The target was the bacterial cell division protein BolA.

Target sequence: MNPAADNPRMARIQAMLTQALAPTRLELVDDSHRHAGHAGARQGGHFTLRIAAPGFAGKRPLECHRMIYAALGELMQTDIHALSIDLLPDAAVDLE

Starting nanobody, numbered sequentially along its chain: QLQLVESGGGLVQAGGSLRLSCTASGFSFVMGWFRQGPGKEREFVASILWDGGGAYYADSVKGRFTISRDNAKNTLYLQMNSLKSEDTAVYYCAAPRGRTLTFSRDAYGYNYWGKGTRVTVSS

Computed backbone of the complex, before any changes:
């Protein structure tokens, strides 16, 4: 939420996931600071995604991952260099 | 605890082909190939997801190398065609620790590495 407002990559990722999956929970963390001072990564793009969505109900975790990759589409080849996914339970906290 | 053993390296003339294999002692959701030339840092070559979610390549090898995997055998492959002298390196198979990393196009999050197999491309 807070750093995402200043990070166009995170905003694009959140928008694509929201449009495709209508998630009930969506948390996106930029892990790029963890590789500061490490060789290999070029421009960041290391994210942890925690997500719950209605379309995940009754599906195996790998099916849910496929839905997420499909939603992200071209971002998997441009903005995202590493992605860790936690599938959250669909147990709703009614917002408000 | 995850062990990775590469094979298939050797000496080949420019323009030739090699196929590398990596046998893993267990399942990993993402696996990758990296390489290290003399005096250079280890660099990404290719990665592949378990479920056909995609294969990703460094620009320098795109169109010439093909990564694949056989999940029943826990084996990762790298088909290298149209080899060039700059492809000379020790090639490493890599996998992450744990199950949360599901996609990667760089070394971030890879914790298990094989000992490597040497590929030498002569002119």
């Amino acid at each position: 939420m807070n750093p995402a407002a200043d990070n166009p990559r995170m905003a694009r990722i959140q928008a694509m996931l929201t449009q495709a999956l209508a998630p009930t929970r969506l948390e996106l963390v930029d892990d790029s600071h963890r590789h500061a001072g490490h060789a290999g990564a070029r421009q960041g793009g290391h994210f942890t995604l925690r997500i719950a969505a209605p379309g995940f109900a009754g599906k195996r975790p790998l099916e849910c991952h496929r839905m997420i990759y499909a939603a992200l589409g071209e971002l998997m080849q441009t903005d995202i260099h590493a992605l860790s996914i936690d599938l959250l339970p669909d147990a709703a906290v009614d917002l408000e | 605890q995850l062990q990775l053993v590469e094979s298939g390296g050797g000496l080949v003339q420019a323009g030739g082909s090699l196929r590398l294999s990596c046998t893993a002692s267990g399942f990993s959701f993402v696996m990758g190939w990296f390489r290290q030339g003399p005096g250079k840092e280890r660099e990404f070559v290719a990665s592949i997801l378990w479920d056909g979610g995609g294969a990703y390549y460094a620009d320098s090898v795109k169109g010439r190398f093909t990564i694949s995997r056989d999940n029943a055998k826990n084996t990762l492959y790298l088909q290298m065609n149209s080899l060039k002298s700059e492809d000379t390196a020790v090639y490493y198979c890599a996998a992450p620790r744990g199950r949360t990393l599901t996609f990667s196009r760089d070394a971030y999050g890879y914790n298990y590495w094989g000992k490597g197999t040497r590929v030498t491309v002569s002119s």

All structures and effects on binding were predicted by computation rather than measured.

## Mutant 1

Changing the nanobody's tryptophan 50 to isoleucine, glycine 53 to tryptophan and leucine 101 to asparagine left predicted binding essentially unchanged. Neither the starting nanobody nor this mutant could be placed reliably on BolA, so there were no contacts to compare. The starting sequence remained the working design.

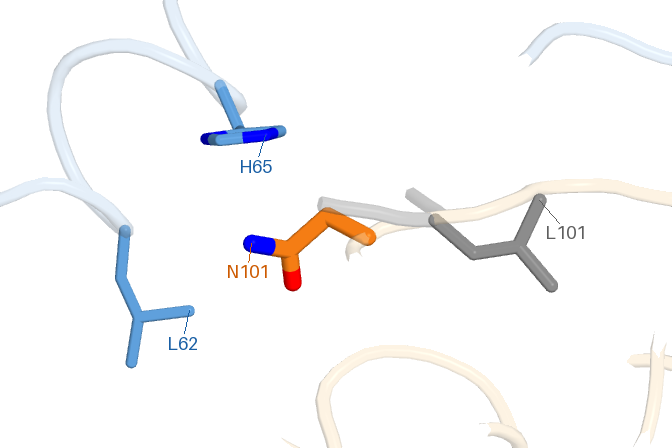
Leucine 101 to asparagine near BolA's Leu62 and His65, with the old binder laid onto the new pose (old side chain gray, new one orange, target residues blue). These views use one predicted model apiece and draw its polar contacts as dashes; the text goes by what most predictions agree on, which may be fewer bonds.

## Mutant 2

Arginine 97 to serine, leucine 101 to tyrosine and tyrosine 108 to aspartate, all in the nanobody's CDR3 loop, were predicted to strengthen binding greatly. A well-defined complex emerged, in which the new Tyr101 lay against Pro61, Leu62 and His65 on a BolA helix and hydrogen-bonded through its backbone to BolA's Tyr69.

A broad aromatic ring suits such a patch, where it can cover both aliphatic and ring surfaces. The nanobody's Ser97 and Asp108 made no lasting contact, but they may have helped indirectly, so the tyrosine could not take sole credit. All three mutations entered the working design.

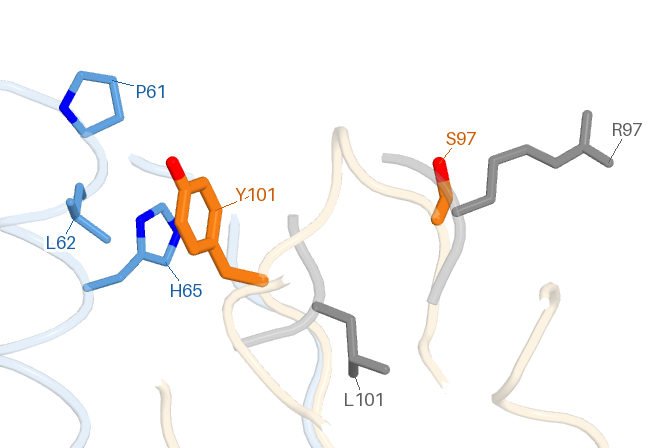
Leucine 101 to tyrosine and arginine 97 to serine with BolA's Pro61, Leu62 and His65, the old binder superimposed on the new pose.

## Mutant 3

With serine 97 to proline, arginine 99 to aspartate and tyrosine 101 to leucine, predicted binding weakened sharply. Nanobody positions 97 and 99 had no steady contacts before or after, and Leu101 kept the tyrosine's partners and backbone hydrogen bond.

Elsewhere, the nanobody's Phe29 lost BolA's His65 and Tyr69, while its Trp50 and Thr102 picked up BolA's Tyr69 and Ser84, respectively. Leucine may have covered the same patch less fully, or proline may have strained the loop. The mutant was set aside.

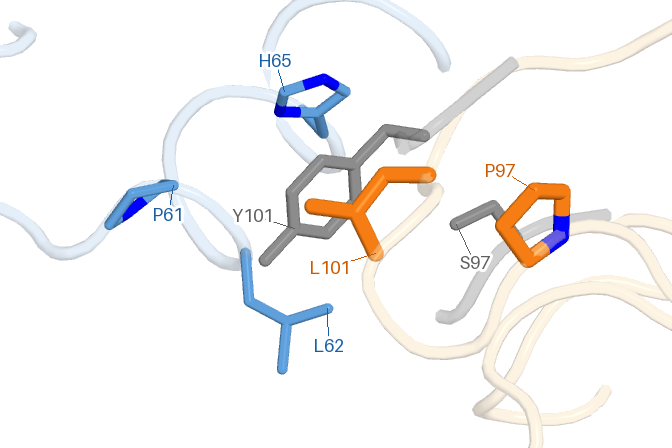
Tyrosine 101 to leucine and serine 97 to proline, shown with BolA's Pro61, Leu62 and His65.

## Mutant 4

This mutant combined leucine 49 to arginine, proline 96 to isoleucine, threonine 100 to arginine and tyrosine 101 to proline, and was predicted to bind far more weakly. It had no dependable placement on the target.

In the working design, which was retained, Leu49 rested against BolA's Tyr69, and Tyr101 covered the neighboring helical patch. Arginine put a charge at a packing position, while proline removed both an aromatic ring and a backbone NH. Either could have been costly.

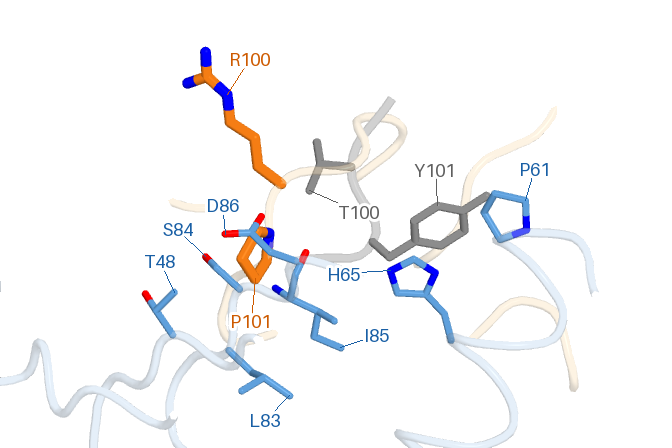
Tyrosine 101 to proline and threonine 100 to arginine, laid onto the earlier pose beside BolA residues including Pro61, His65, Ile85 and Asp86.

## Mutant 5

A large weakening was also predicted when the mutations were alanine 55 to threonine, arginine 99 to threonine, threonine 100 to arginine and tyrosine 101 to leucine. The binding mode became uncertain, and the mutant was dropped. Of the four nanobody residues replaced, only Tyr101 had been in steady contact with BolA, making its loss the simplest explanation, though an unproven one.

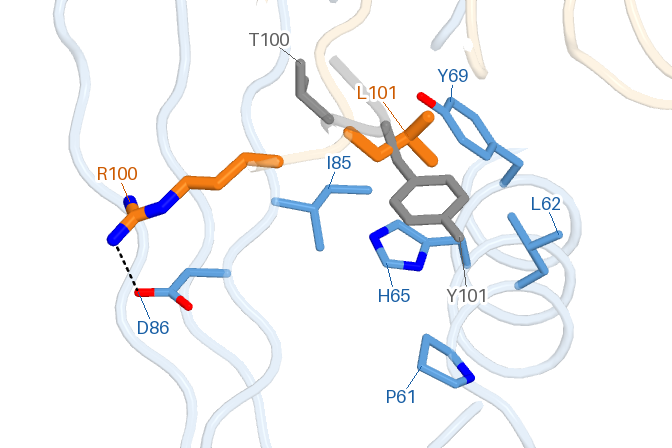
Tyrosine 101 to leucine and threonine 100 to arginine with BolA's Pro61, Leu62, His65, Tyr69, Ile85 and Asp86.

## Mutant 6

Alanine 55 to threonine, arginine 99 to aspartate, threonine 100 to arginine and asparagine 111 to aspartate together strengthened predicted binding. The nanobody's Thr55 formed a backbone hydrogen bond to BolA's Gln77, replacing one from nanobody Tyr57, and the adjacent Tyr56 settled against the same glutamine. Its Asp99 only grazed BolA's His65 and Ile85, and its Arg100 and Asp111 had no steady partners.

This became the working design. Since it shared Thr55 and Arg100 with mutant 5, those residues were tolerable in at least one setting, which added to the suspicion around that mutant's loss of Tyr101.

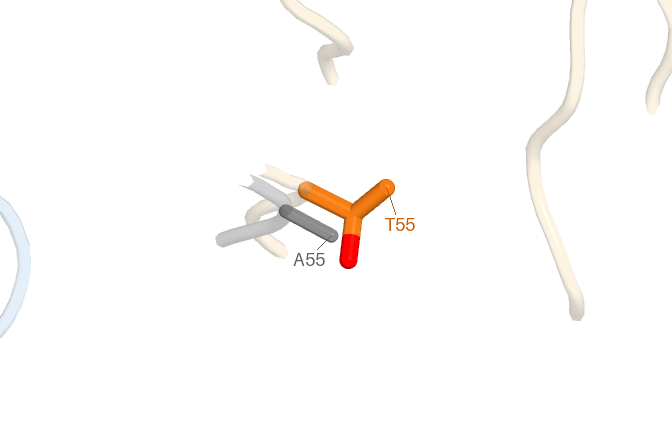
Alanine 55 to threonine, with no BolA residue close enough to be drawn.

## Mutant 7

Aspartate 51 to glutamine and serine 104 to leucine were predicted to weaken binding severely. The nanobody's Asp51 had formed a salt bridge with BolA's Arg66, which neutral glutamine cannot reproduce. Its Ser104 had brushed BolA's His81 and Ala82, where a bulkier leucine may not have fitted. No reliable complex remained to distinguish these explanations, and neither mutation was kept.

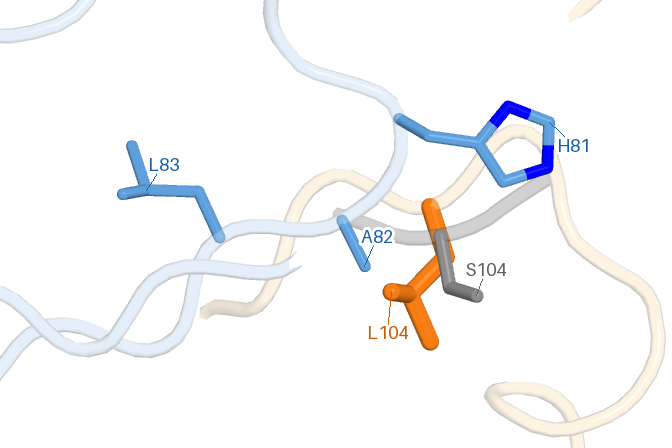
Serine 104 to leucine beside BolA's His81, Ala82 and Leu83.

## Mutant 8

Mutating phenylalanine 29 to valine and leucine 49 to tyrosine made predicted binding much weaker. The nanobody's Phe29 had spanned BolA's His65, Arg66 and Tyr69, with its Leu49 also leaning on that tyrosine, but the mutant had no clear orientation.

Valine was probably too short to span this surface, and tyrosine may have crowded position 49. Adding a ring at one position did not make up for removing one at another, and the working design stood.

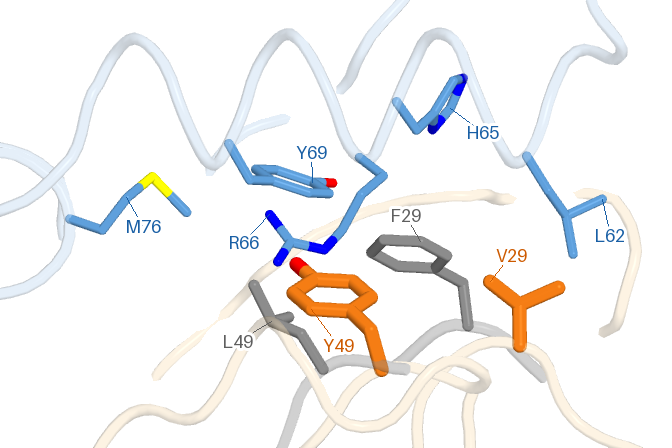
Phenylalanine 29 to valine and leucine 49 to tyrosine with BolA's Leu62, His65, Arg66, Tyr69 and Met76.

## Mutant 9

Aspartate 99 to arginine, phenylalanine 103 to isoleucine and aspartate 111 to asparagine caused a steep drop in predicted binding. The nanobody's Phe103 had nestled among BolA's Tyr69, Met76 and His81, while its backbone hydrogen-bonded to that tyrosine and to the backbone of Leu83 in a BolA strand.

The mutant could not be placed with confidence and was discarded. Branched isoleucine may have been a poor substitute for the flat ring, although the other two mutations also undid part of mutant 6.

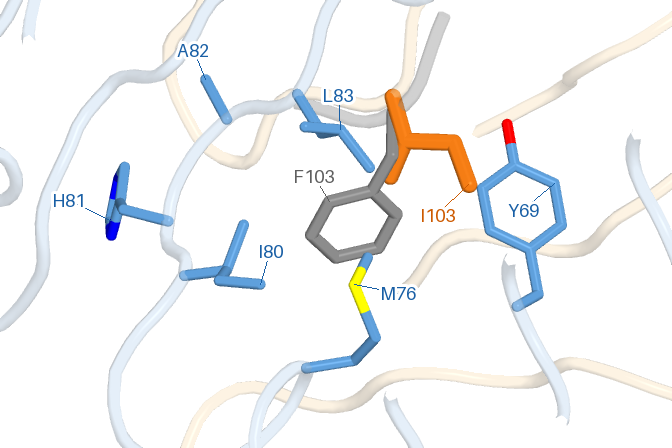
Phenylalanine 103 to isoleucine among BolA's Tyr69, Met76 and Ile80 through Leu83.

## Mutant 10

Leucine 49 to phenylalanine, threonine 102 to isoleucine and phenylalanine 103 to leucine were predicted to weaken binding greatly. The nanobody's Leu49 and Phe103 had both contacted BolA's Tyr69, and its Thr102 had lightly touched BolA's Tyr69, Leu83 and Ser84.

Every replacement was hydrophobic, yet the complex lost its definition. This suggested that shape mattered here as well as hydrophobicity. None of the mutations was carried forward.

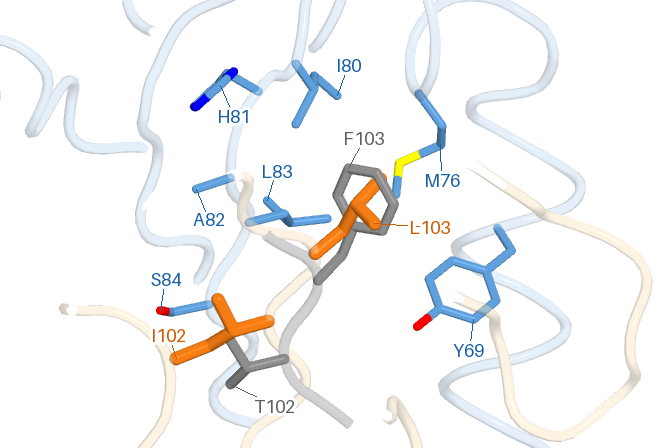
Phenylalanine 103 to leucine and threonine 102 to isoleucine with BolA's Tyr69, Met76 and Ile80 through Ser84.

## Mutant 11

The combination of glycine 54 to asparagine, proline 96 to isoleucine, tyrosine 101 to proline and aspartate 108 to glycine was expected to bind far less strongly. The nanobody's Pro101 still met BolA's Leu62 and His65, but lost BolA's Pro61 and the hydrogen bond to Tyr69, consistent with proline's missing NH. The other mutated positions made no stable contact.

Nanobody Phe27 also left BolA's Leu62, and nanobody Phe29 left BolA's His65 and Arg66. New contacts from the nanobody's Trp50 and Arg105, to BolA's His65 and Ile80 backbone respectively, did not compensate, and the mutant was rejected.

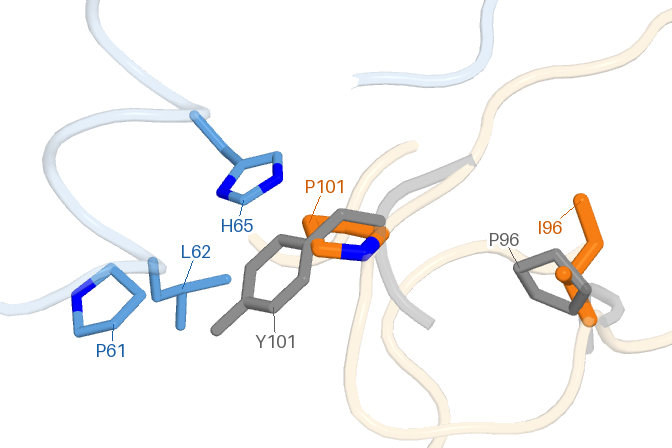
Tyrosine 101 to proline and proline 96 to isoleucine with BolA's Pro61, Leu62 and His65.

## Mutant 12

After phenylalanine 103 to methionine and arginine 105 to glutamine, modelled binding was much weaker. The nanobody's Met103 preserved the backbone hydrogen bonds and the packing with BolA's Tyr69 and Met76, but not with His81. Its Gln105 stayed against that histidine and added a hydrogen bond to it, but lacked the longer arginine's bond to the backbone of BolA's Met76.

Nanobody Asp106 gained contact with BolA's His46, while nanobody Phe27 and Phe29 suffered the same losses as in mutant 11. Backbone pairing alone thus seemed insufficient, and the working design was unchanged.

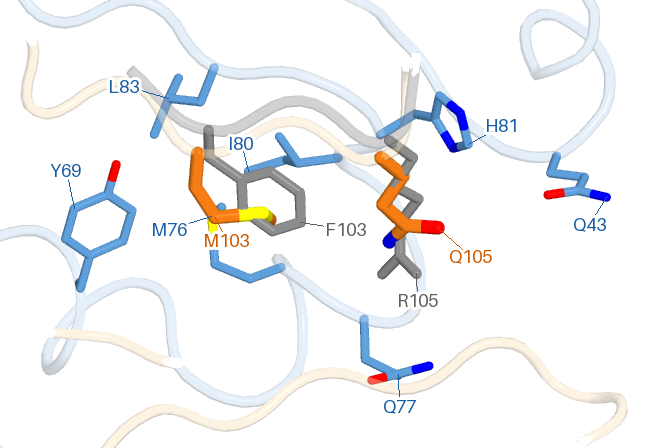
Phenylalanine 103 to methionine and arginine 105 to glutamine amid BolA residues including Tyr69, Met76, His81 and Leu83.

## Mutant 13

Tyrosine 101 to phenylalanine, serine 104 to valine and arginine 105 to asparagine weakened predicted binding drastically. No trustworthy arrangement remained, and the mutant was not kept.

Phenylalanine preserved the ring that had covered BolA's Pro61, Leu62 and His65, but lacked the hydroxyl. Valine added bulk near BolA's His81 and Ala82, and asparagine was probably too short to reach BolA's Met76 backbone. These effects could not be separated.

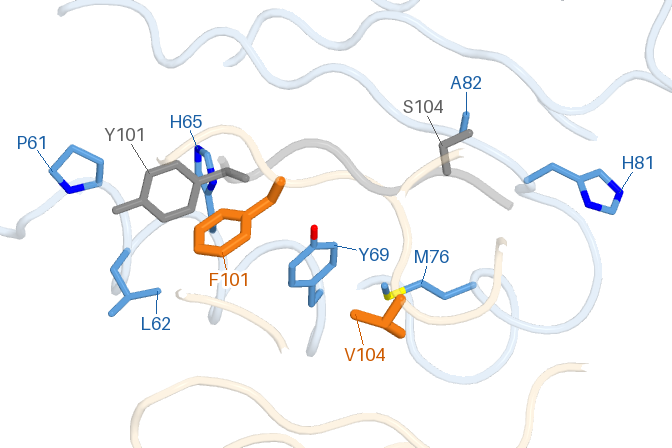
Tyrosine 101 to phenylalanine and serine 104 to valine with BolA residues including Pro61, Leu62, His65, His81 and Ala82.

## Mutant 14

For aspartate 51 to tryptophan with phenylalanine 103 to arginine, the prediction was far weaker binding. The first mutation removed the charge partner of BolA's Arg66, and the second put a charge where a nonpolar ring had lain among BolA's Tyr69, Met76 and His81. Burying an unpaired charge is generally costly, so both could have contributed. The mutant had no settled position and was abandoned.

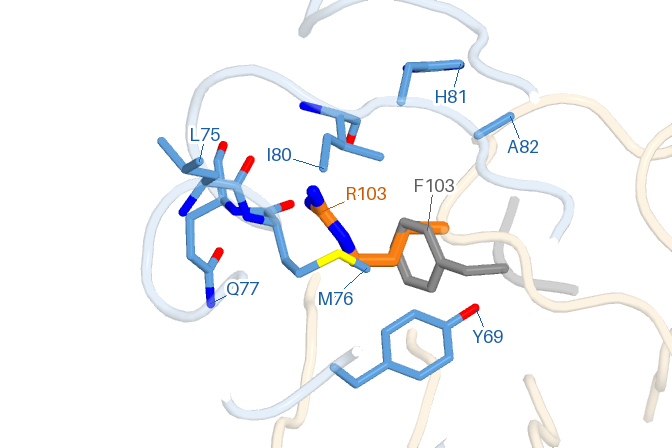
Phenylalanine 103 to arginine, laid onto the earlier pose among BolA residues including Tyr69, Met76 and His81.

## Mutant 15

Glycine 54 to asparagine, aspartate 99 to arginine, tyrosine 101 to leucine and aspartate 108 to tyrosine were predicted to weaken binding by a wide margin. The nanobody shifted: its Leu101 left the helix to skim BolA's Ala82, Leu83 and Ser84, and its Tyr108 met BolA's His35, His46 and Ala82.

The nanobody's Trp50 and Arg100 also found new partners, but its Phe27 and Phe29 lost helical contacts. The new interactions apparently could not replace the old hold on the helix, and the mutant was passed over.

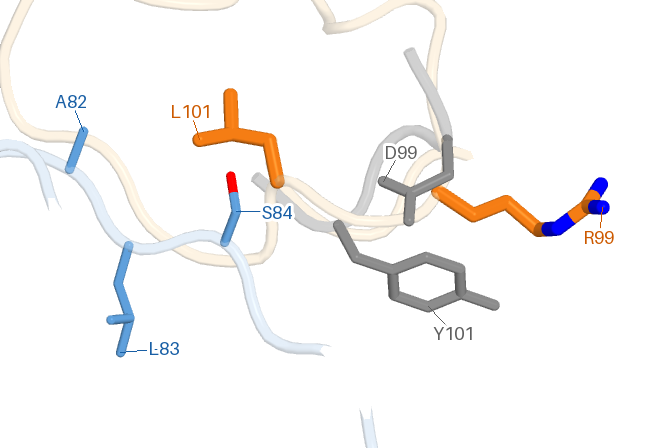
Tyrosine 101 to leucine and aspartate 99 to arginine with BolA's Ala82, Leu83 and Ser84, the old binder overlaid on the new pose.

## Mutant 16

Glycine 52 to aspartate and glycine 54 to asparagine were predicted to strengthen binding. Neither nanobody position touched BolA steadily before or after, so the contacts did not explain the gain. Replacing flexible glycines may have steadied the CDR2 loop, which carried Asp51 and Thr55. Both mutations joined the working design.

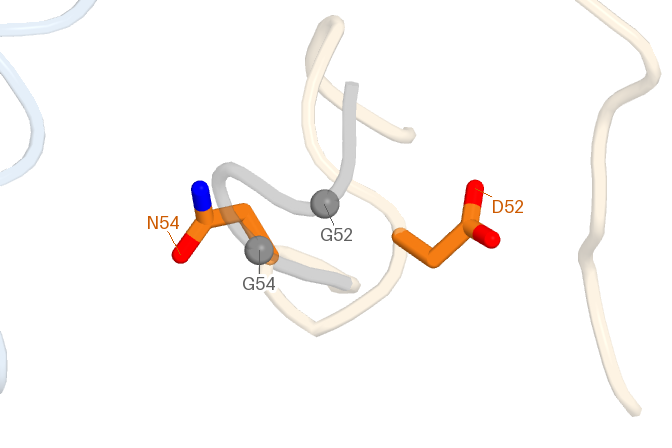
Glycine 52 to aspartate and glycine 54 to asparagine, with no BolA residue near enough to be shown.

## Mutant 17

With phenylalanine 29 to leucine, phenylalanine 103 to tryptophan and aspartate 106 to asparagine, predicted binding fell steeply. The nanobody's Phe29 had covered BolA's Leu62, His65, Arg66 and Tyr69, and its Asp106 had hydrogen-bonded to BolA's His46 and His81.

Leucine offered less surface, tryptophan may have overfilled the site of Phe103, and asparagine may have suited the histidines less well. The mutant yielded no reliable complex and was not adopted.

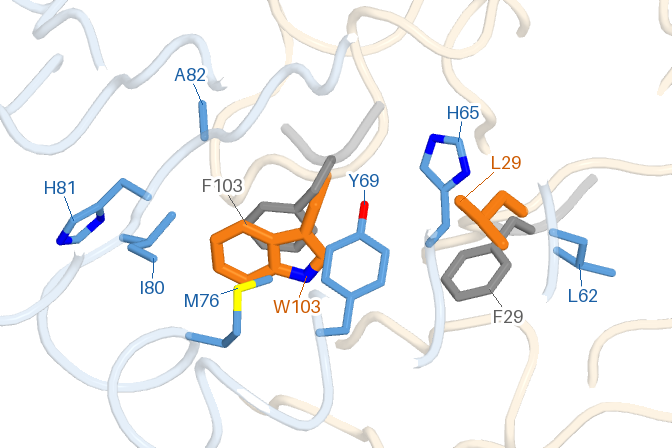
Phenylalanine 103 to tryptophan and phenylalanine 29 to leucine with BolA residues including Leu62, His65, Tyr69, Met76 and His81.

## What the predictions favored

The best design was mutant 16, which also carried the mutations of mutants 2 and 6 and was predicted to bind far more strongly than the starting nanobody.

Final sequence: QLQLVESGGGLVQAGGSLRLSCTASGFSFVMGWFRQGPGKEREFVASILWDDGNTYYADSVKGRFTISRDNAKNTLYLQMNSLKSEDTAVYYCAAPSGDRYTFSRDADGYDYWGKGTRVTVSS

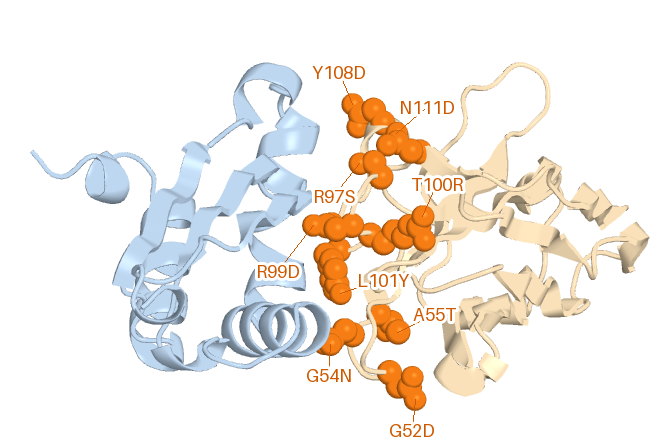
The final complex, with BolA pale blue, the nanobody pale orange and side chains that differ from the start as orange spheres.

The predictions favored aromatic coverage of BolA's helical surface from Pro61 to Tyr69, supplied by the nanobody's Tyr101 and Phe29 with support from Phe27, Trp50 and the aliphatic Leu49. In the final complex, Tyr101 also hydrogen-bonded to the backbone of BolA's Leu62. At nanobody position 103 they favored phenylalanine, with its ring among BolA's Tyr69, Met76 and His81 and its backbone paired with BolA's Leu83.

Around this core, the favored nanobody offered polar partners: acidic Asp51 for BolA's Arg66, long Arg105 for BolA's Met76 backbone and His81, and Asp106 for BolA's His46 and His81. Its Thr55 backbone and Tyr56 ring engaged BolA's Gln77. Aspartate and asparagine at nanobody positions 52 and 54 helped as a pair, without steady contacts.

The predictions argued against shrinking the nanobody's rings at 29 and 101, replacing Phe103, enlarging Leu49 or Ser104, shortening Arg105 or removing the charge at 51. Because every mutant carried several mutations, these preferences were inferences from combinations rather than isolated effects.